# Substitutions in a minibinder against muscle fatty acid-binding protein

The target is muscle fatty acid-binding protein from Neoptera.

Target sequence: MVALKDVYGIKYKLDKSENFDEFMKAIGVGMIARKMGNTVSPVVELTEDGGTYTLKSSSTFKDTELVFKLGEEFEEETPDGRKVKSLITLDGDNKLIHVQKGDKESKIVREFTPDEVKMTLTVDDIVCTRIYKKVE

Starting binder sequence: MSLREEVMKVLEELSPIFDEVEKRGEVKVNKVLSPEIREKMMKKIDENKGANEEEIIEAMAEILKKNQ

Backbone model:
């Protein structure tokens, strides 16, 4: 049985990506930013302290950090600067379900194991799959 | 507007977002293009004054890939 606590601090680097350009286009990301995003292989890491989670993503393009508590709605910004309501919940022991509600609803499912993170992004009828593999 | 000017405008638009959320609506964006990467991109643009938009964009992408 794999639980989120088994993966805290593990770094995973993007290994495989399918349909990411289409996903980014559907959520309004411009052409240059999409090219940059399609080029980089980010490293991601999940940590937790006192019930607060931090999900980091780093690359030569940009570094991002998502700080959240499970089941507590928070605000995120869309690519065009509008704020949306987001909720992250735990499904089973190791799957984070991230729903973003704005003009369009998008969903990011992150399934963690010690060796891999499987990330499934959906918006409209587009399904994007990104597989990250443990680096260290 | 020339291709160089269009690319410069995009780089300028990316610069102000170091502390802002971009793209997928992630909560925080701590860094967009380090100063070193931006300098390399600007140098490449200057060296390729005759390049079309696609060529410049590909050169920018290559810089990102090589510096990972």
């Amino acid at each position: 049985m794999v639980a989120l606590k088994d993966v805290y601090g593990i770094k995973y680097k993007l290994d495989k990506s399918e349909n990411f350009d289409e996903f980014m286009k559907a959520i309004g990301v411009g052409m240059i930013a999409r090219k940059m995003g399609n080029t980089v292989s980010p490293v991601v890491e999940l940590t937790e302290d006192g019930g607060t989670y931090t999900l980091k993503s780093s690359s030569t393009f940009k570094d991002t950090e998502l700080v959240f508590k499970l089941g507590e709605e928070f605000e995120e910004e869309t690519p065009d600067g509008r704020k949306v309501k987001s909720l992250i919940t735990l499904d089973g022991d190791n799957k984070l379900i991230h729903v973003q509600k704005g003009d369009k609803e998008s969903k990011i499912v992150r399934e963690f194991t010690p060796d891999e993170v499987k990330m499934t992004l959906t918006v409209d009828d587009i399904v994007c799959t990104r597989i990250y593999k443990k680096v260290e | 507007m020339s291709l160089r000017e269009e690319v410069m405008k995009v780089l300028e638009e990316l610069s102000p977002i170091f502390d802002e959320v971009e793209k997928r609506g992630e909560v925080k964006v701590n860094k967009v293009l380090s100063p070193e990467i931006r300098e390399k991109m600007m140098k490449k643009i200057d060296e390729n004054k005759g390049a079309n938009e696609e060529e410049i964009i590909e050169a920018m992408a290559e810089i990102l890939k090589k510096n990972q």

All structures and outcomes here are computed rather than measured, with each effect resting on how a predicted interface scores.

## Candidate 1: E22F and L64F

Phenylalanine replaces binder E22 in helix 2 and L64 in helix 4. The starting design has no reliable placement on the target, so neither has assignable contacts. The candidate is inferior by the score. It also lacks a dependable pose, leaving the result unexplained.

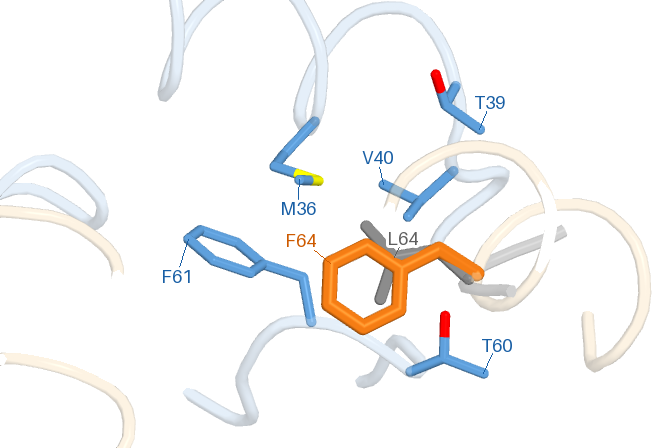
L64F is shown with the old side chain gray, the new one orange, and target M36, T39, V40, T60 and F61 blue. Dashes in these pictures mark polar contacts in a single prediction; the discussion ignores those that don't recur across predictions.

## Candidate 2: K28R and Q68V

Binder K28 in helix 2 becomes arginine, and the terminal loop residue Q68 becomes valine, again with no known contacts beforehand. Predicted binding is reduced, and the starting design remains the incumbent. Placement is still uncertain, so contacts offer no explanation.

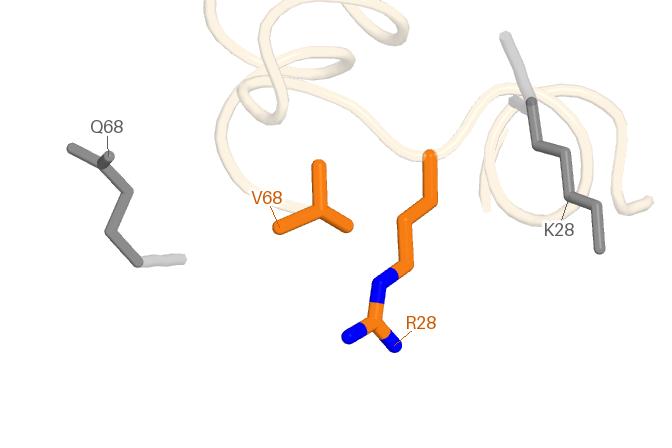
Q68V and K28R are shown with the old binder laid onto the new pose.

## Candidate 3: E20G and N30I

In binder helix 2, E20 becomes glycine and N30 becomes isoleucine; neither has established contacts. Predicted binding is improved, and both substitutions enter the incumbent.

A pose now emerges in which binder I30 rests against target D63, their backbones hydrogen-bonded, while binder G20 has no consistent partner. Isoleucine may favor a local shape suited to backbone pairing, but the two substitutions cannot be credited separately.

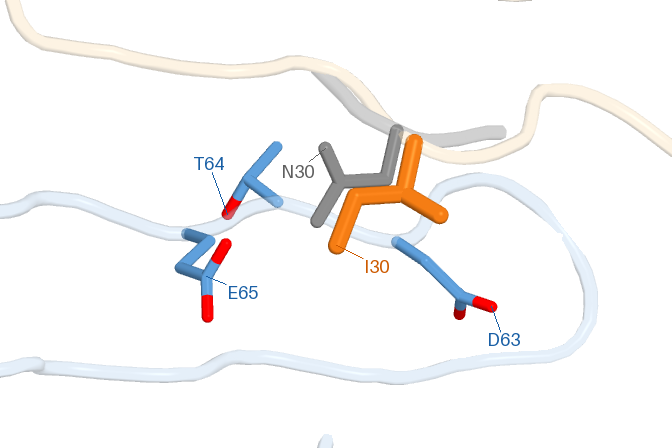
N30I is shown beside target D63, T64 and E65.

## Candidate 4: K31E

This substitution reverses a charge in helix 2, where binder K31 meets target D63 through packing, a backbone hydrogen bond and a salt bridge. By the score, the candidate is far inferior. No reliable pose remains, plausibly because attraction to the aspartate turns into repulsion.

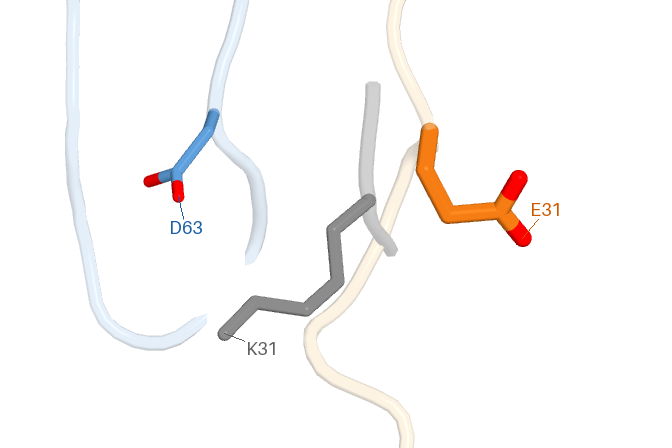
K31E is shown with target D63.

## Candidate 5: I57W

Binder I57 in helix 4, which nestles against target M31, I32 and K35, becomes tryptophan. Predicted binding is reduced, and the placement becomes uncertain. Tryptophan is also hydrophobic, but its double ring may be too bulky for this spot.

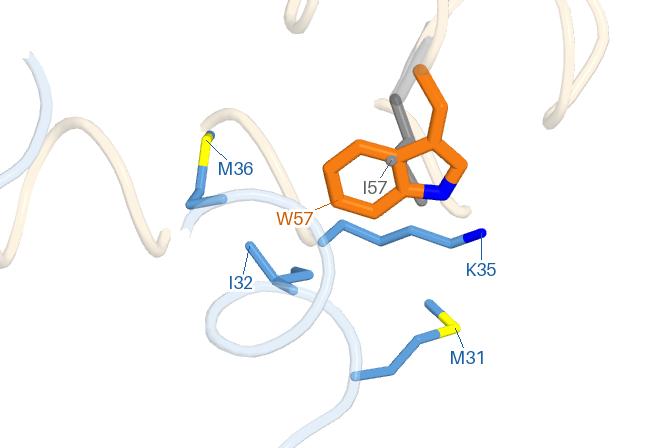
I57W is shown among target M31, I32, K35 and M36.

## Candidate 6: E26A

Alanine replaces binder E26 in helix 2, which lies against target F74 and forms backbone hydrogen bonds with target V67 and E75. The result is inferior by the score, with no trustworthy pose. Alanine can still make backbone bonds, so lost side-chain packing is a likelier cause.

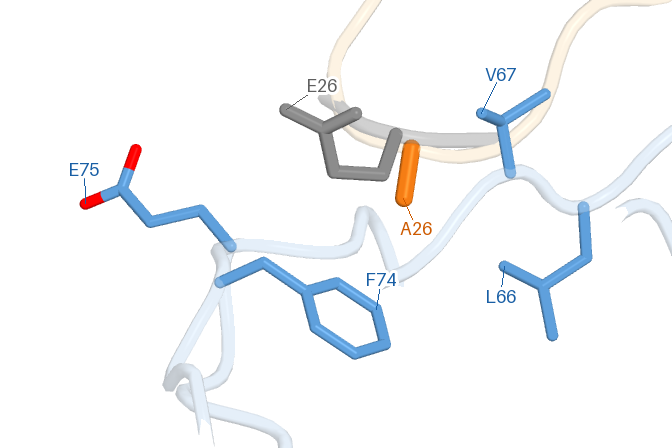
E26A is shown near target L66, V67, F74 and E75.

## Candidate 7: V32A

Binder V32 in helix 2, which leans on target K62, is trimmed to alanine. Predicted binding is sharply reduced, and the binder has no settled position. Lysine offers a hydrocarbon stem as well as a charge, and valine probably covers that stem better than alanine can.

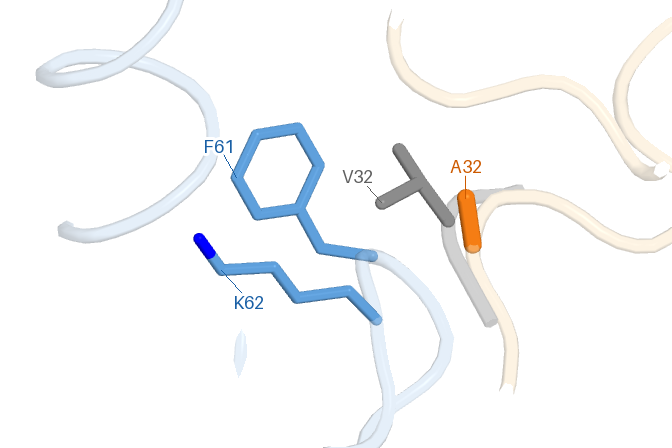
V32A is shown with target F61 and K62.

## Candidate 8: L33Y

Tyrosine replaces binder loop residue L33, which packs against target F61 and pairs with its backbone. This candidate is inferior by the score and cannot be placed reliably. A rigid ring with a polar tip may fit beside the phenylalanine less well than leucine does.

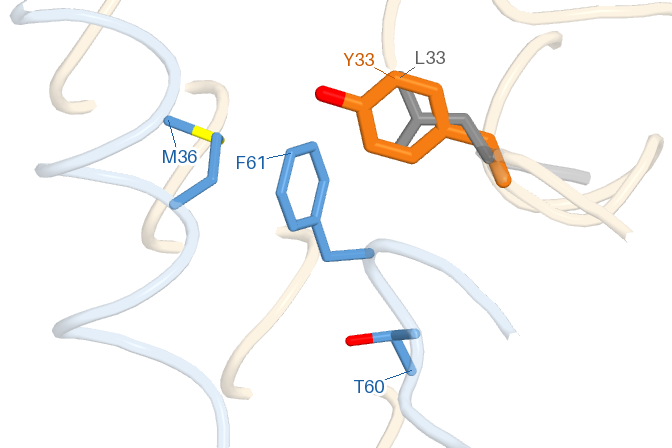
L33Y is shown beside target M36, T60 and F61.

## Candidate 9: K28D and N67S

Binder K28 in helix 2, whose backbone bonds to that of target E65, becomes aspartate. Binder N67 in helix 4, which grazes target T60, becomes serine. Predicted binding is greatly reduced, and no dependable pose is found. Aspartate may repel the nearby glutamate, although a role for the serine cannot be excluded.

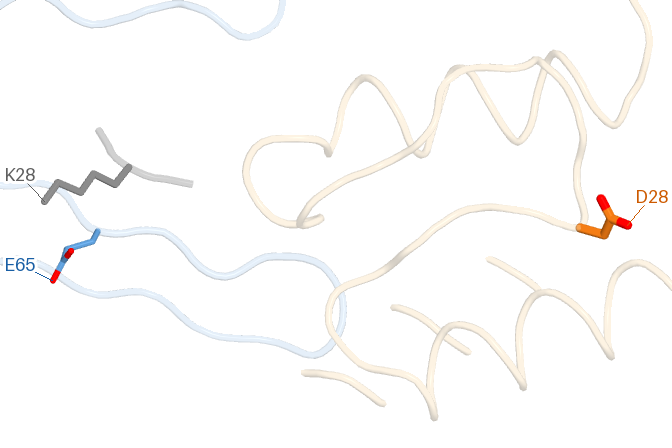
K28D is shown near target E65, with the variant laid onto the earlier design's pose.

## Candidate 10: E58D and K65I

In helix 4, aspartate replaces binder E58, the salt-bridge partner of target K35, and isoleucine replaces binder K65, which brushes target T39. The pair is far inferior by the score and leaves the pose unresolved. Aspartate keeps the charge but is one carbon shorter, so it may fail to reach the lysine. Neither substitution is tested alone.

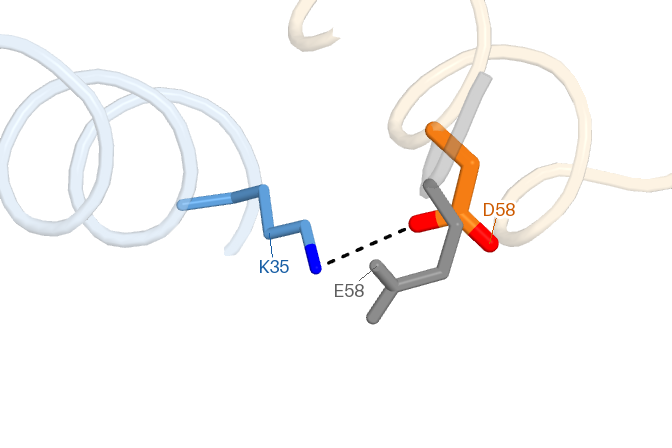
E58D is shown with target K35.

## Candidate 11: E26F

Binder E26 in helix 2, which touches target F74 and bonds to the backbone of target V67 and E75, now becomes phenylalanine. Predicted binding is improved, and E26F joins E20G and N30I in the incumbent.

The pose shifts. Binder F26 meets target I32, and binder V29 gains target I32, A33 and M36. Meanwhile, binder V10 leaves target I32, and binder K31 loses its packing and backbone bond with target D63. The ring seems to favor an arrangement that covers the target's hydrophobic helical patch, which may outweigh the lost hydrogen bonds.

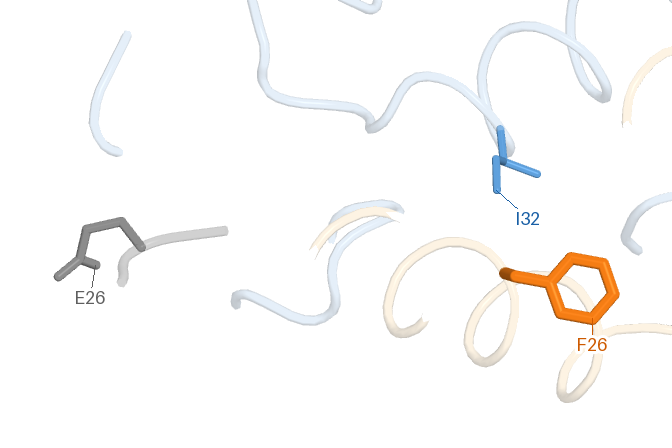
E26F is shown near target I32, with the old binder laid onto the new pose.

## Candidate 12: L14Y

Binder L14 in helix 1 has no consistent target contact and becomes tyrosine. Predicted binding is essentially unchanged, so the incumbent stays. Tyrosine finds no partner either, suggesting that the position lies outside the interface.

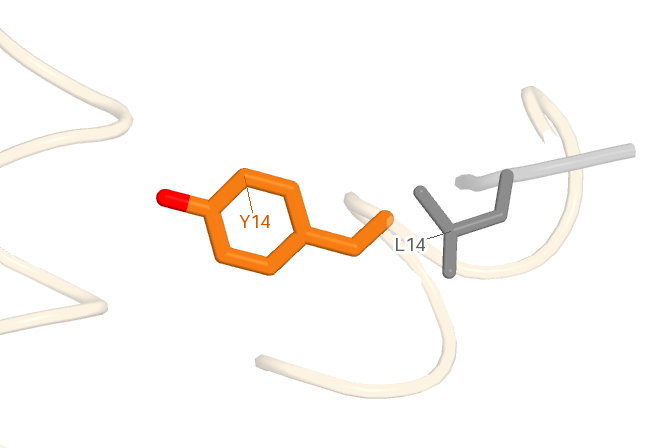
L14Y is shown with no target residue close enough to draw.

## Candidate 13: K23S

Serine replaces binder K23 in helix 2, another residue without a lasting target contact. The candidate is far inferior by the score. It adopts a different pose, with binder S23 just reaching target E76. The old residue's contacts do not explain the loss; an indirect effect on helix stability or charge is possible.

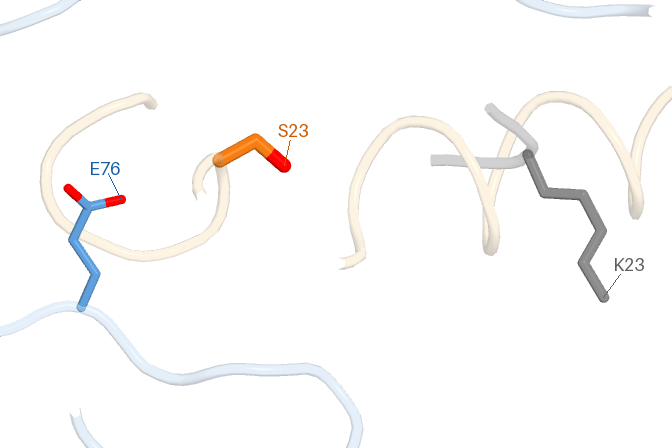
K23S is shown near target E76, with the old binder laid onto the new pose.

## Candidate 14: V27K and L33S

Binder V27 in helix 2, which has no regular partner, becomes lysine, while loop residue L33, resting on target F61, becomes serine. Predicted binding is strongly reduced.

Binder K27 pairs with the backbone of target V67, and binder S33 hydrogen-bonds to the backbone of target T60 and F61. As the pose shifts, binder V10 gains target I32, A33 and F61, but binder V29 loses target I32, A33 and M36. The new contacts apparently fail to replace the earlier hydrophobic packing, though either substitution could be responsible.

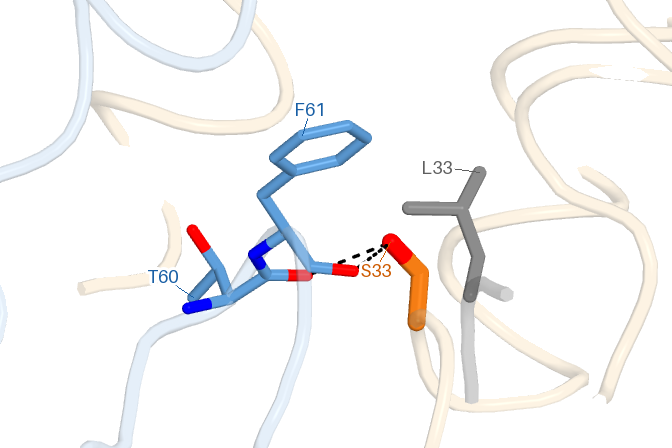
L33S is shown with target T60 and F61.

## Candidate 15: L33A

Binder L33, the loop's contact with target F61, now changes alone to alanine. By the score, this is inferior to the incumbent. Alanine only skims the ring. Together with the tyrosine result, this suggests a preference for a medium-sized hydrophobic side chain.

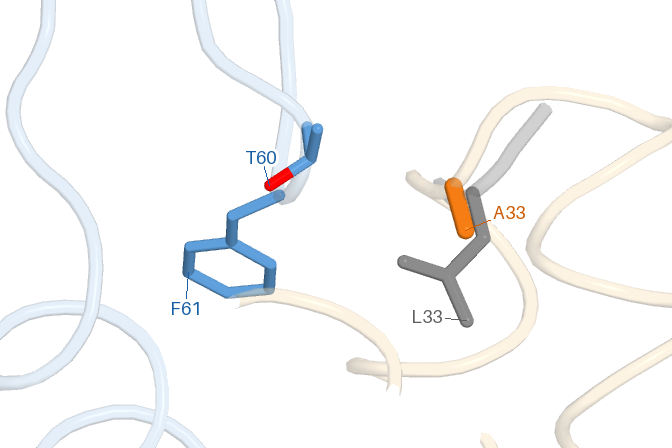
L33A is shown beside target T60 and F61.

## Candidate 16: A61Y

Tyrosine replaces binder A61 in helix 4, which sits against target K35 and T39. Predicted binding is greatly reduced, and the binder loses its defined placement. Alanine probably lets the helices approach closely, leaving no room for a ring.

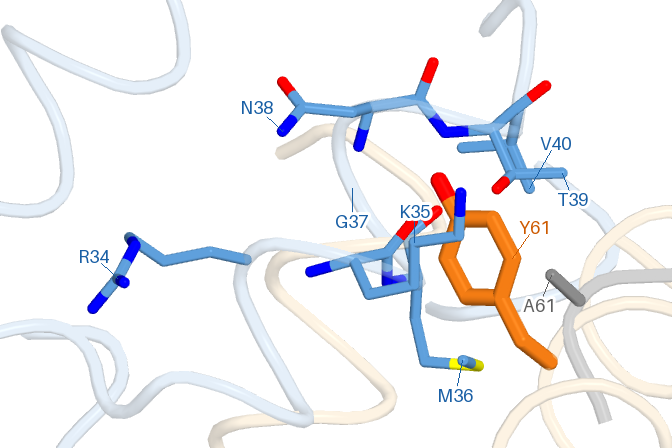
A61Y is shown along target R34 to V40, with the variant laid onto the earlier design's pose.

## Candidate 17: E22F

Binder E22 in helix 2, in marginal contact with target M31 and I32, becomes phenylalanine. The candidate is superior by the score and becomes the incumbent.

Binder F22 and M60 both now pack against target I32, a nonpolar surface that likely suits a ring better than a carboxylate. Candidate 1 contains the same substitution, but alongside L64F and in a different background, and either difference could account for the contrast.

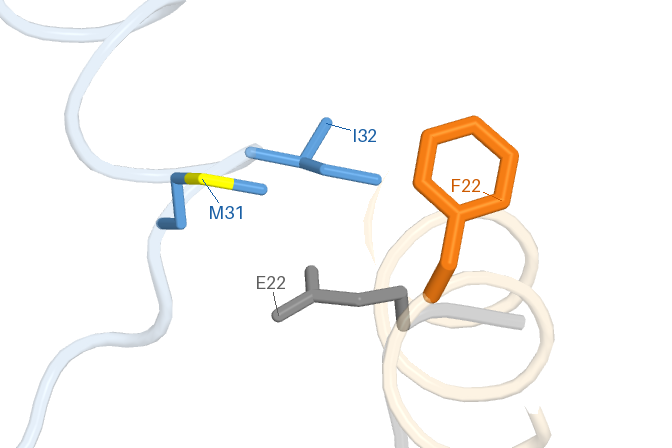
E22F is shown with target M31 and I32.

## Candidate 18: L14Y

Tyrosine again replaces binder L14 in helix 1, which still lacks a stable target contact. Predicted binding is about the same, and the substitution is not kept. The ring again engages nothing consistently, as expected for a position away from the interface.

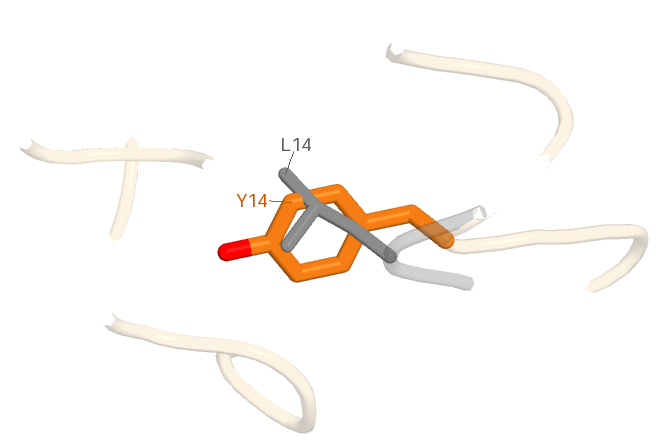
L14Y is shown without target residues, as none is near enough to draw.

## The final design and what the target wants

The best design carries E20G, E22F, E26F and N30I. It is far superior to the start by the score, and its interface is predicted with confidence.

Final sequence: MSLREEVMKVLEELSPIFDGVFKRGFVKVIKVLSPEIREKMMKKIDENKGANEEEIIEAMAEILKKNQ

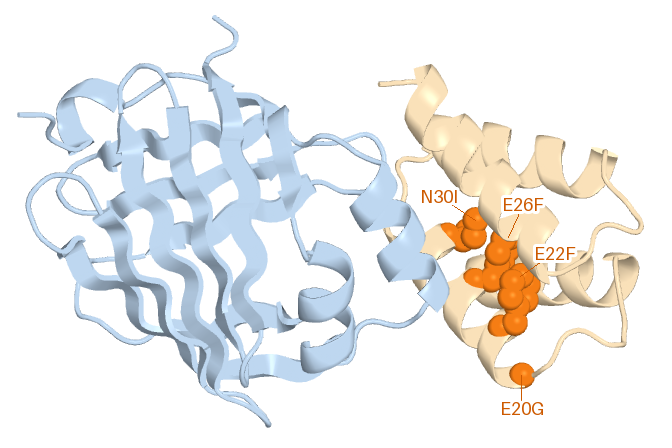
The whole final complex is shown with the target pale blue, the binder pale orange and side chains that differ from the start as orange spheres.

The predictions favor hydrophobic coverage of the target's helical M31, I32, A33 and M36 and its loop residue F61. From binder helix 2, aromatic F22 meets target I32, compact V29 spans target I32, A33, M36 and F61, and V32 reaches target F61 and K62. Binder L33 adds a medium-sized aliphatic contact with target F61. Phenylalanine is also favored at binder position 26, although it, like G20 and I30, is not among the final contacts.

In binder helix 4, aliphatic I57 lies against target M31, I32 and K35, and small A61 fits against target K35 and T39. Binder E58 supplies a long acidic side chain for the salt bridge to target K35. Binder M60 covers target I32 and M36, while binder L64 contacts target M36, V40, T60 and F61. At the chain's end, binder Q68 touches target T60 and hydrogen-bonds to the backbone of target S41.

The predictions disfavor large rings at binder positions 33, 57 and 61, alanine at 26, 32 and 33, and serine at 23. Charge reversal at 31 is also costly, though tested only in the earlier pose. Aspartate at 28 or 58 deserves caution, but that evidence comes from paired substitutions. Overall, they favor well-fitted nonpolar packing over extra hydrogen bonds gained at its expense.